# Designing a minibinder against a bacterial RNA-binding protein

The target is a bacterial RNA-binding protein, or possibly one domain of it: MNANLCADLISKGIKTATCSMKYWYDSGEETMPQTGHLLVVTDWLGEPTSIVEITAVSECKYSEVTAEFAYAEGEGDQTLDWWRAAHWDFFARECNEIDMEANEDMVLVLEHFQVVHGAAVV

The starting minibinder: QKYLELVEKKDQKAFSKIMLAIRKNPEEIRELAEKYPKKGFILPLKDVVELLVETGALEAVFNQ

Backbone model:
């Protein structure tokens, strides 16, 4: 999903969650998200669109992601089936970059957030 | 830092000025974004504020 679409979905309150492989935090390549942290959302040109606050952080296996989370992530048709297909392809590419094979037991970090500046009228 | 205190309070005027400083400094923000390749276009606000303070861009906007 491109940055412009993600930024728009966040500003509209449709996308309220995101996820990533736990590997990036365990390896030290990224900082673990924390409840209360504030983030600036930008489009692909770097134009700021909103500020969000992390409201929850959790971990689960790829196979354990729920339809409720897929809906909160707000991407595609917001179904679990769509989420699984799109995210398998995405995580398989990331795993290939680090010489790993993607599998259903790979651990994901799940983040929920809310808009605290910018649009998100609900 | 005085700007980070405003951020912690979620001061809406401060947020608006930070957004303006980002818009005026796209190359610096793009360079910062390259440090977060897995998060892409979602940047830690604290790091953005620290960068904009270091470059003087945030002070310039707050003094307008």

All structures and outcomes here are computed, and only experiments could confirm them.

## 1. What does F15W/S16E do?

The pair is predicted to destabilize the complex. Binder Trp15 keeps phenylalanine's contacts with target Leu38, Ile51 and His117 and adds Val116, but Glu16 only rests against His117, where serine made a hydrogen bond. Binder Gln12 also loses its bond to the target's Val116 backbone. Either replacement could be responsible.

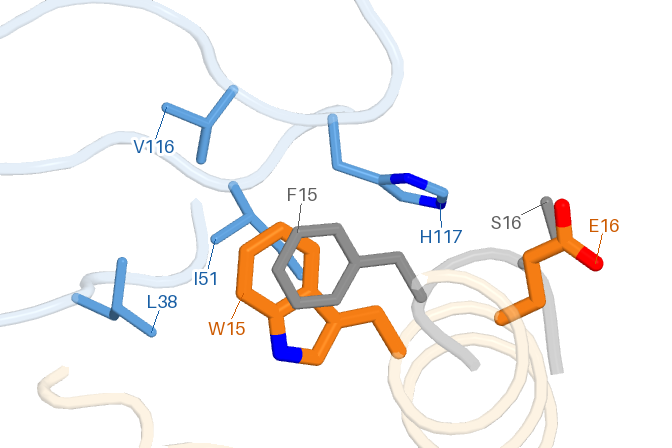
F15W/S16E near target Leu38, Ile51, Val116 and His117, with old side chains gray, new ones orange and target residues blue. Here and below, any dashes link polar atoms that lie close in one sampled model; only those that persist from model to model count as bonds in the text.

## 2. How does P44V fare?

It ranks level with the starting design, which remains the current lead. Proline and valine both merely graze target Leu38 and Leu39 from the binder's short strand, so this side chain probably contributes little.

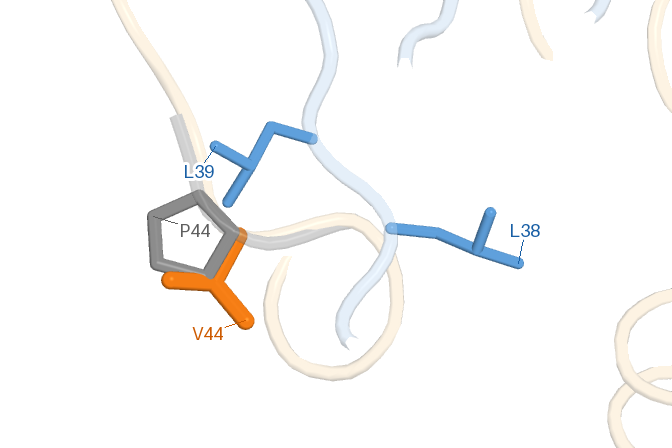
P44V beside target Leu38 and Leu39.

## 3. What happens with R23Y?

The modelled interface holds steady. Binder Tyr23 lies against target Glu47 and Pro48 as arginine did, but lacks the charge for a salt bridge with Glu47. That bridge appears dispensable while the packing survives.

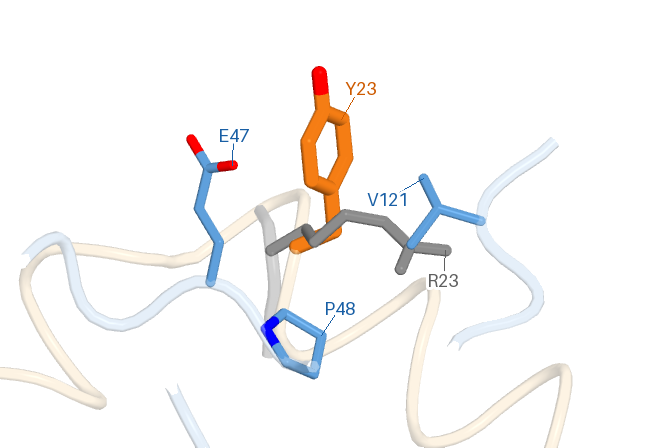
R23Y with target Glu47 and Pro48.

## 4. Where does I29M/K38L land?

This variant scores alongside the current lead. Binder Met29 loses isoleucine's faint contact with target Gly46. In the binder's loop, Leu38 gives up lysine's salt bridges to target Glu94 and Glu97, keeps Trp24 and Glu30, and reaches Ser20 and Tyr25. The extra packing may offset the lost charge pairing.

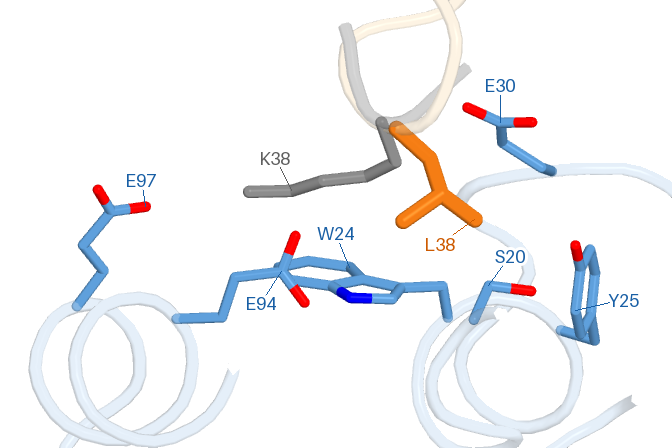
K38L among target Ser20, Trp24, Tyr25, Glu30, Glu94 and Glu97.

## 5. What is the effect of F15Q/K39H?

The modelled interface deteriorates. Binder Gln15 still meets target Ile51 and His117 but loses Leu38, and a polar amide is probably a poor match for this largely greasy patch. Binder His39 only brushes the target, without lysine's hydrogen bond to Tyr25 or salt bridge to Glu111. Neighboring binder Lys38 loses its salt bridges too, so the cause is hard to place.

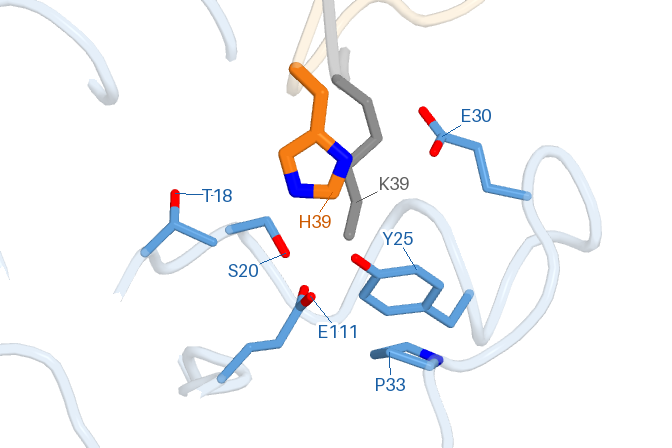
K39H near target Tyr25, Glu30 and Glu111.

## 6. What comes of F41M?

The ranking is essentially unchanged. Binder Met41 trades the ring's contacts with target Ala3, Asp43 and Trp44 for packing against Thr42. Its backbone still hydrogen-bonds to Thr42, which may explain why the side chain can vary.

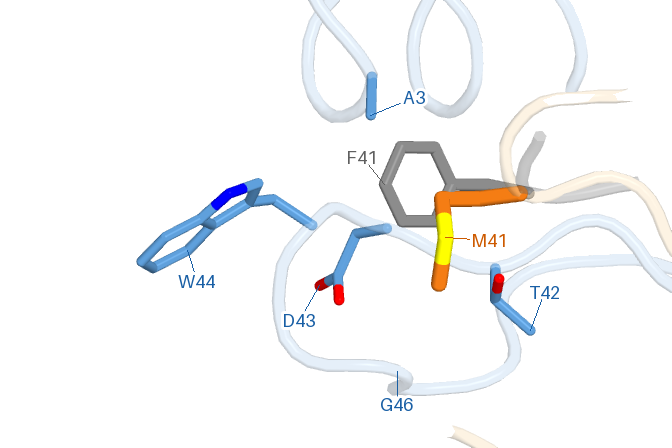
F41M with target Ala3, Thr42, Asp43 and Trp44.

## 7. How does F15H/S16E compare?

It scores below the current lead. The smaller, more polar ring of binder His15 touches target Ile51 and His117 but misses Leu38, while Glu16 again lacks serine's hydrogen bond to His117. Both variants containing S16E rank lower, but both also replace binder Phe15, so the effects cannot be separated.

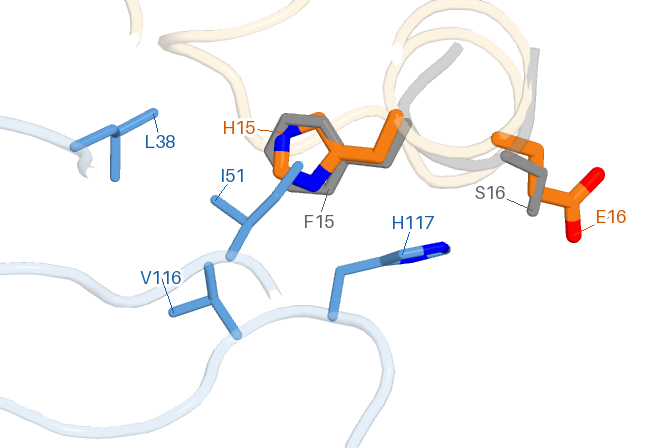
F15H/S16E with target Leu38, Ile51, Val116 and His117.

## 8. What does Q12S/K38H bring?

This variant ranks lower. Binder Ser12 appears too short to make glutamine's hydrogen bonds to target His117 and the Val116 backbone. Binder His38 stays against target Trp24 and Glu30, but a hydrogen bond to Glu94 replaces the salt bridges. Since the Leu38 variant tolerated losing those bridges, suspicion leans toward Q12S, though it is never tested alone.

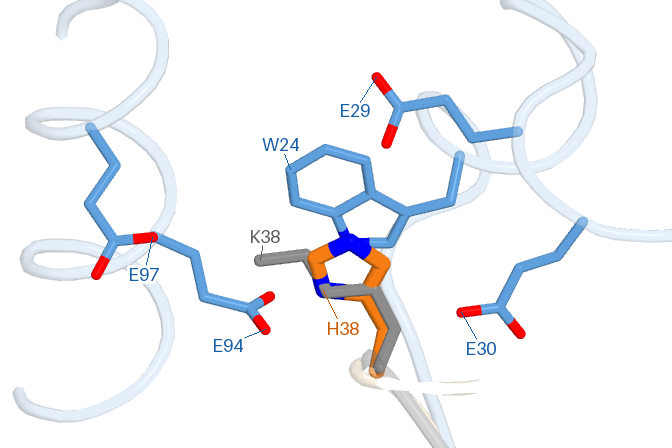
K38H with target Trp24, Glu30, Glu94 and Glu97.

## 9. Does Y36F matter?

Predicted stability stays about the same. With or without its hydroxyl, this binder loop residue only skims target Glu30. Binder Lys38 loses its salt bridge to target Glu94 at no evident cost.

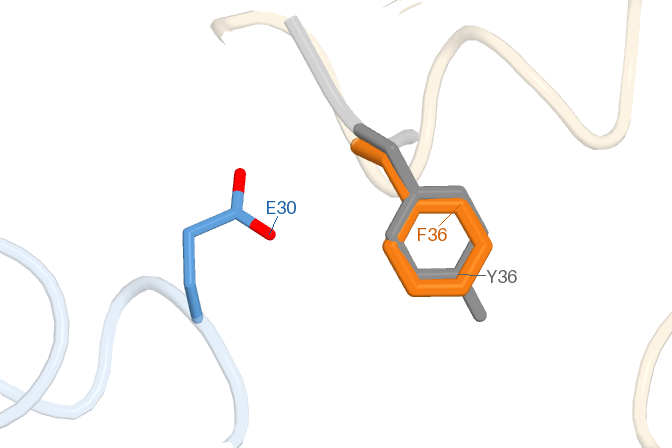
Y36F next to target Glu30.

## 10. What about F15Q/R23Y?

The modelled interface deteriorates sharply. Binder Gln15 again loses target Leu38, and Tyr23 keeps Pro48 but leaves Glu47. The disturbance spreads along the binder's second helix: Gln12 loses its hydrogen bonds and Met19 slips off target Thr49. R23Y alone was neutral, which points toward F15Q, although the replacements may compound each other.

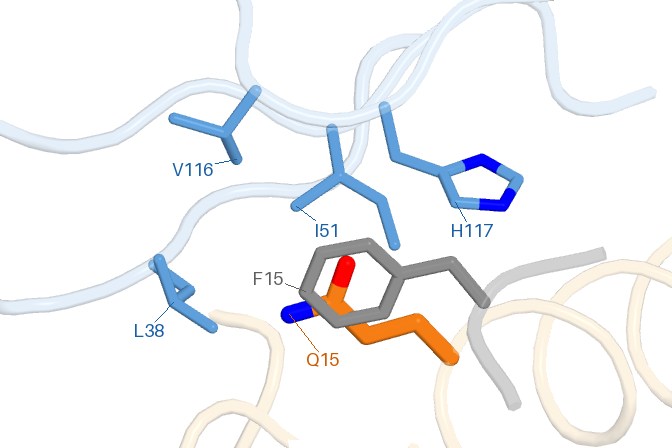
F15Q with target Leu38, Ile51, Val116 and His117.

## 11. How does G40P change things?

It is predicted to stabilize the complex, and this variant becomes the current lead. The contacts do not explain why: binder Gly40 had no lasting contact, Pro40 only grazes target Thr42, and the neighboring backbone hydrogen bonds from binder Lys38 to target Glu30 and from Phe41 to the Thr42 side chain disappear. Proline restricts backbone motion, so it may hold the loop in a shape suited to the target.

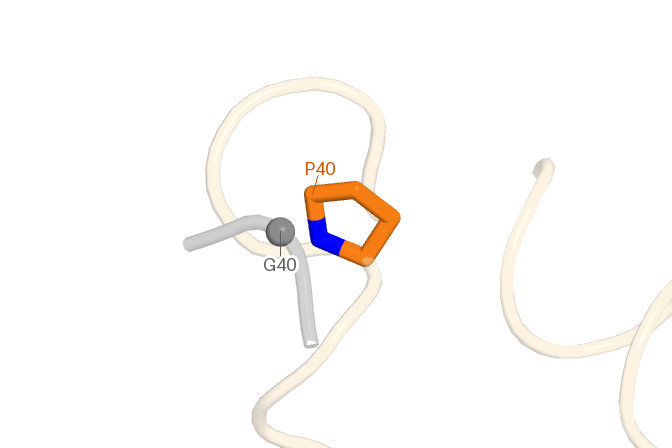
G40P, with no target residue near enough to be drawn.

## 12. What follows from L45V?

The variant ties with the current lead, which now carries Pro40. At the start of the binder's last helix, the shorter Val45 loses target Val40 and Ile51 but picks up Leu39. It keeps the packing and backbone hydrogen bond with target Leu38, which may be what matters here.

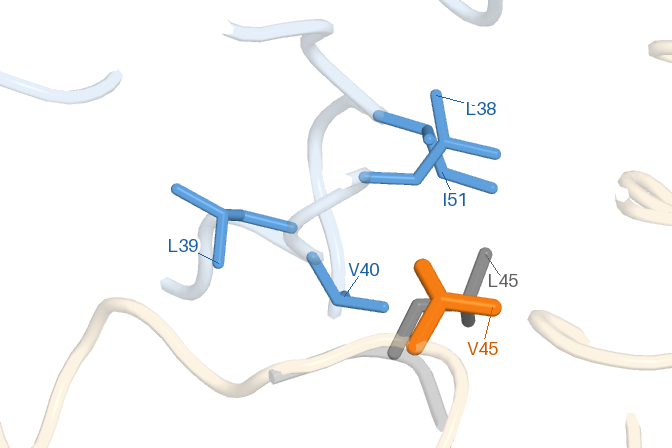
L45V among target Leu38, Leu39, Val40 and Ile51.

## 13. Where does K39T rank?

It ranks about the same as the current lead. Binder Thr39 makes no persistent target contact, giving up lysine's hydrogen bond to Tyr25 and salt bridge to Glu111. These links seem optional, at least with Pro40 in place.

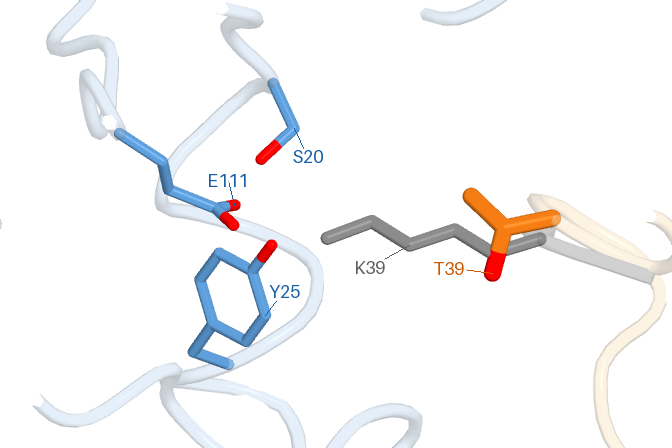
K39T near target Ser20, Tyr25 and Glu111.

## 14. What does K10R do?

The modelled interface is no better or worse. Binder Arg10 preserves the salt bridge to target Glu53, and adds packing with Leu38 and a hydrogen bond to the Gly36 backbone. These extra contacts bring no clear gain, so Lys10 stays.

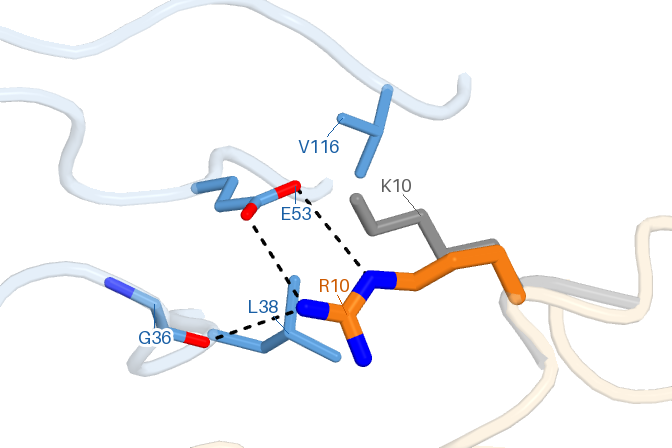
K10R with target Gly36, Leu38 and Glu53.

## 15. How does K38R/F41H fare?

The modelled interface improves, and both replacements join Pro40 in the current lead. Binder Arg38 keeps the packing with target Trp24 and Glu30 and the salt bridges to Glu94 and Glu97, and regains the backbone hydrogen bond to Glu30.

Binder His41 still lies against target Ala3 and Trp44, and its backbone bond to the Thr42 side chain returns. Unlike phenylalanine, its ring can hydrogen-bond, and it does so with Thr42 and the Asp43 backbone. That plausibly suits this partly polar surface, but neither replacement is tested alone, so the credit belongs to the pair.

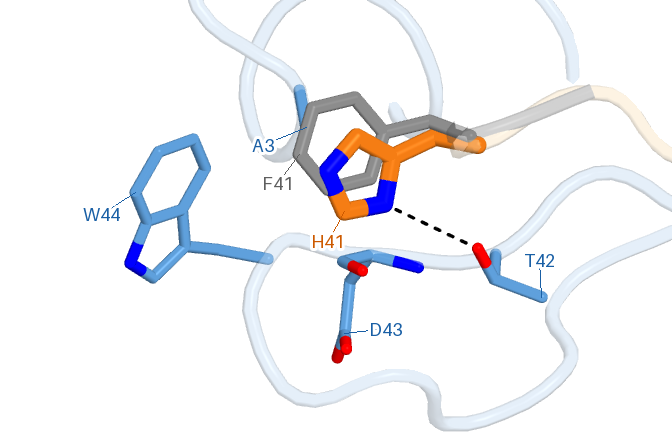
F41H with target Ala3, Thr42, Asp43 and Trp44.

## 16. Does E34K make a difference?

The predicted stability hardly moves. Neither glutamate nor lysine at this spot in the binder's third helix keeps in touch with the target, which probably explains why reversing the charge matters so little.

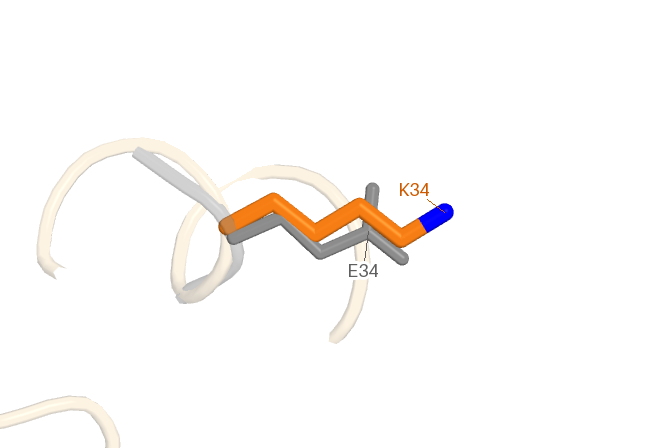
E34K, with no target residue within drawing range.

## 17. What is the result of P26L/Y36F?

It scores on a par with the current lead and is not carried forward. Binder Leu26 reaches target Gly46 and Glu47, where proline had no stable contact, and Phe36 skims Glu30 as tyrosine did. Binder Arg30 gains a hydrogen bond to the target's Leu45 backbone, but these additions leave the ranking where it was.

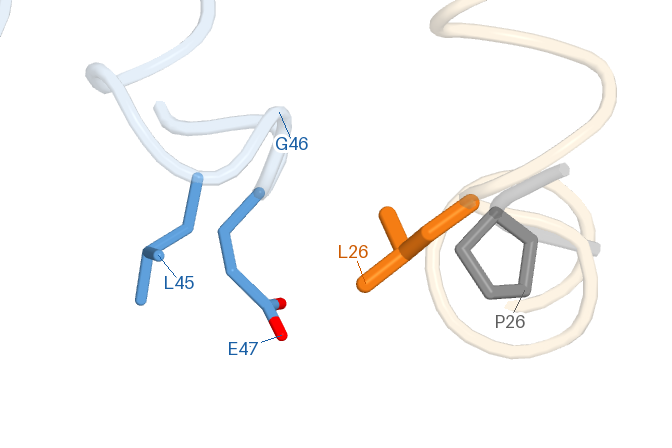
P26L near target Leu45, Gly46 and Glu47.

## What does this target want from a binder?

The best design carries K38R/G40P/F41H and ranks above the start, with a confidently predicted interface: QKYLELVEKKDQKAFSKIMLAIRKNPEEIRELAEKYPRKPHILPLKDVVELLVETGALEAVFNQ

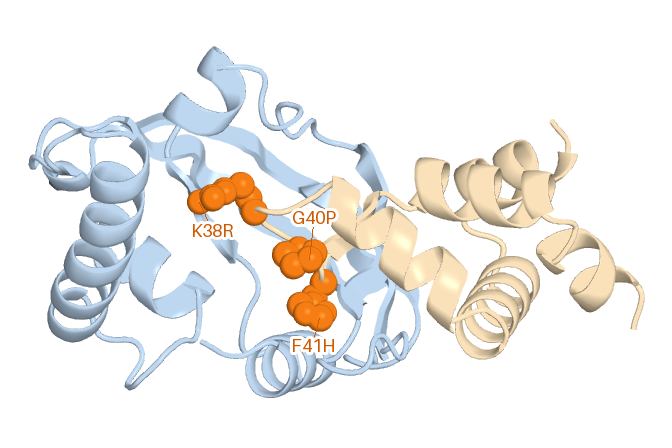
The final complex, with the target pale blue, the binder pale orange and side chains that differ from the start as orange spheres.

The predictions favor keeping the face of the binder's second helix intact. Phe15, Met19 and Ile22 cover the target surface around Val40, Pro48, Ile51 and His117, while Gln12 and Ser16 hydrogen-bond to His117. Met19 and Ile22 are never varied, so their role is inferred from contacts alone.

The binder's short strand and its flanks pair with a target strand through backbone hydrogen bonds, from binder positions 41, 43 and 45 to target Thr42, Val40 and Leu38. Leucine and valine both serve at binder position 45. In the preceding loop, the predictions favor a rigid Pro40, together with a positive Arg38 facing target Glu94 and Glu97 and a hydrogen-bonding His41 beside target Thr42.

The changes to avoid are those that disturb the patch around target His117. Every variant replacing binder Phe15, Gln12 or Ser16 ranks lower, though always with a second replacement present. Binder positions 10, 23, 26, 34, 36 and 44, along with threonine at 39, look more forgiving, and adding contacts at 10 or 26 brings no predicted benefit.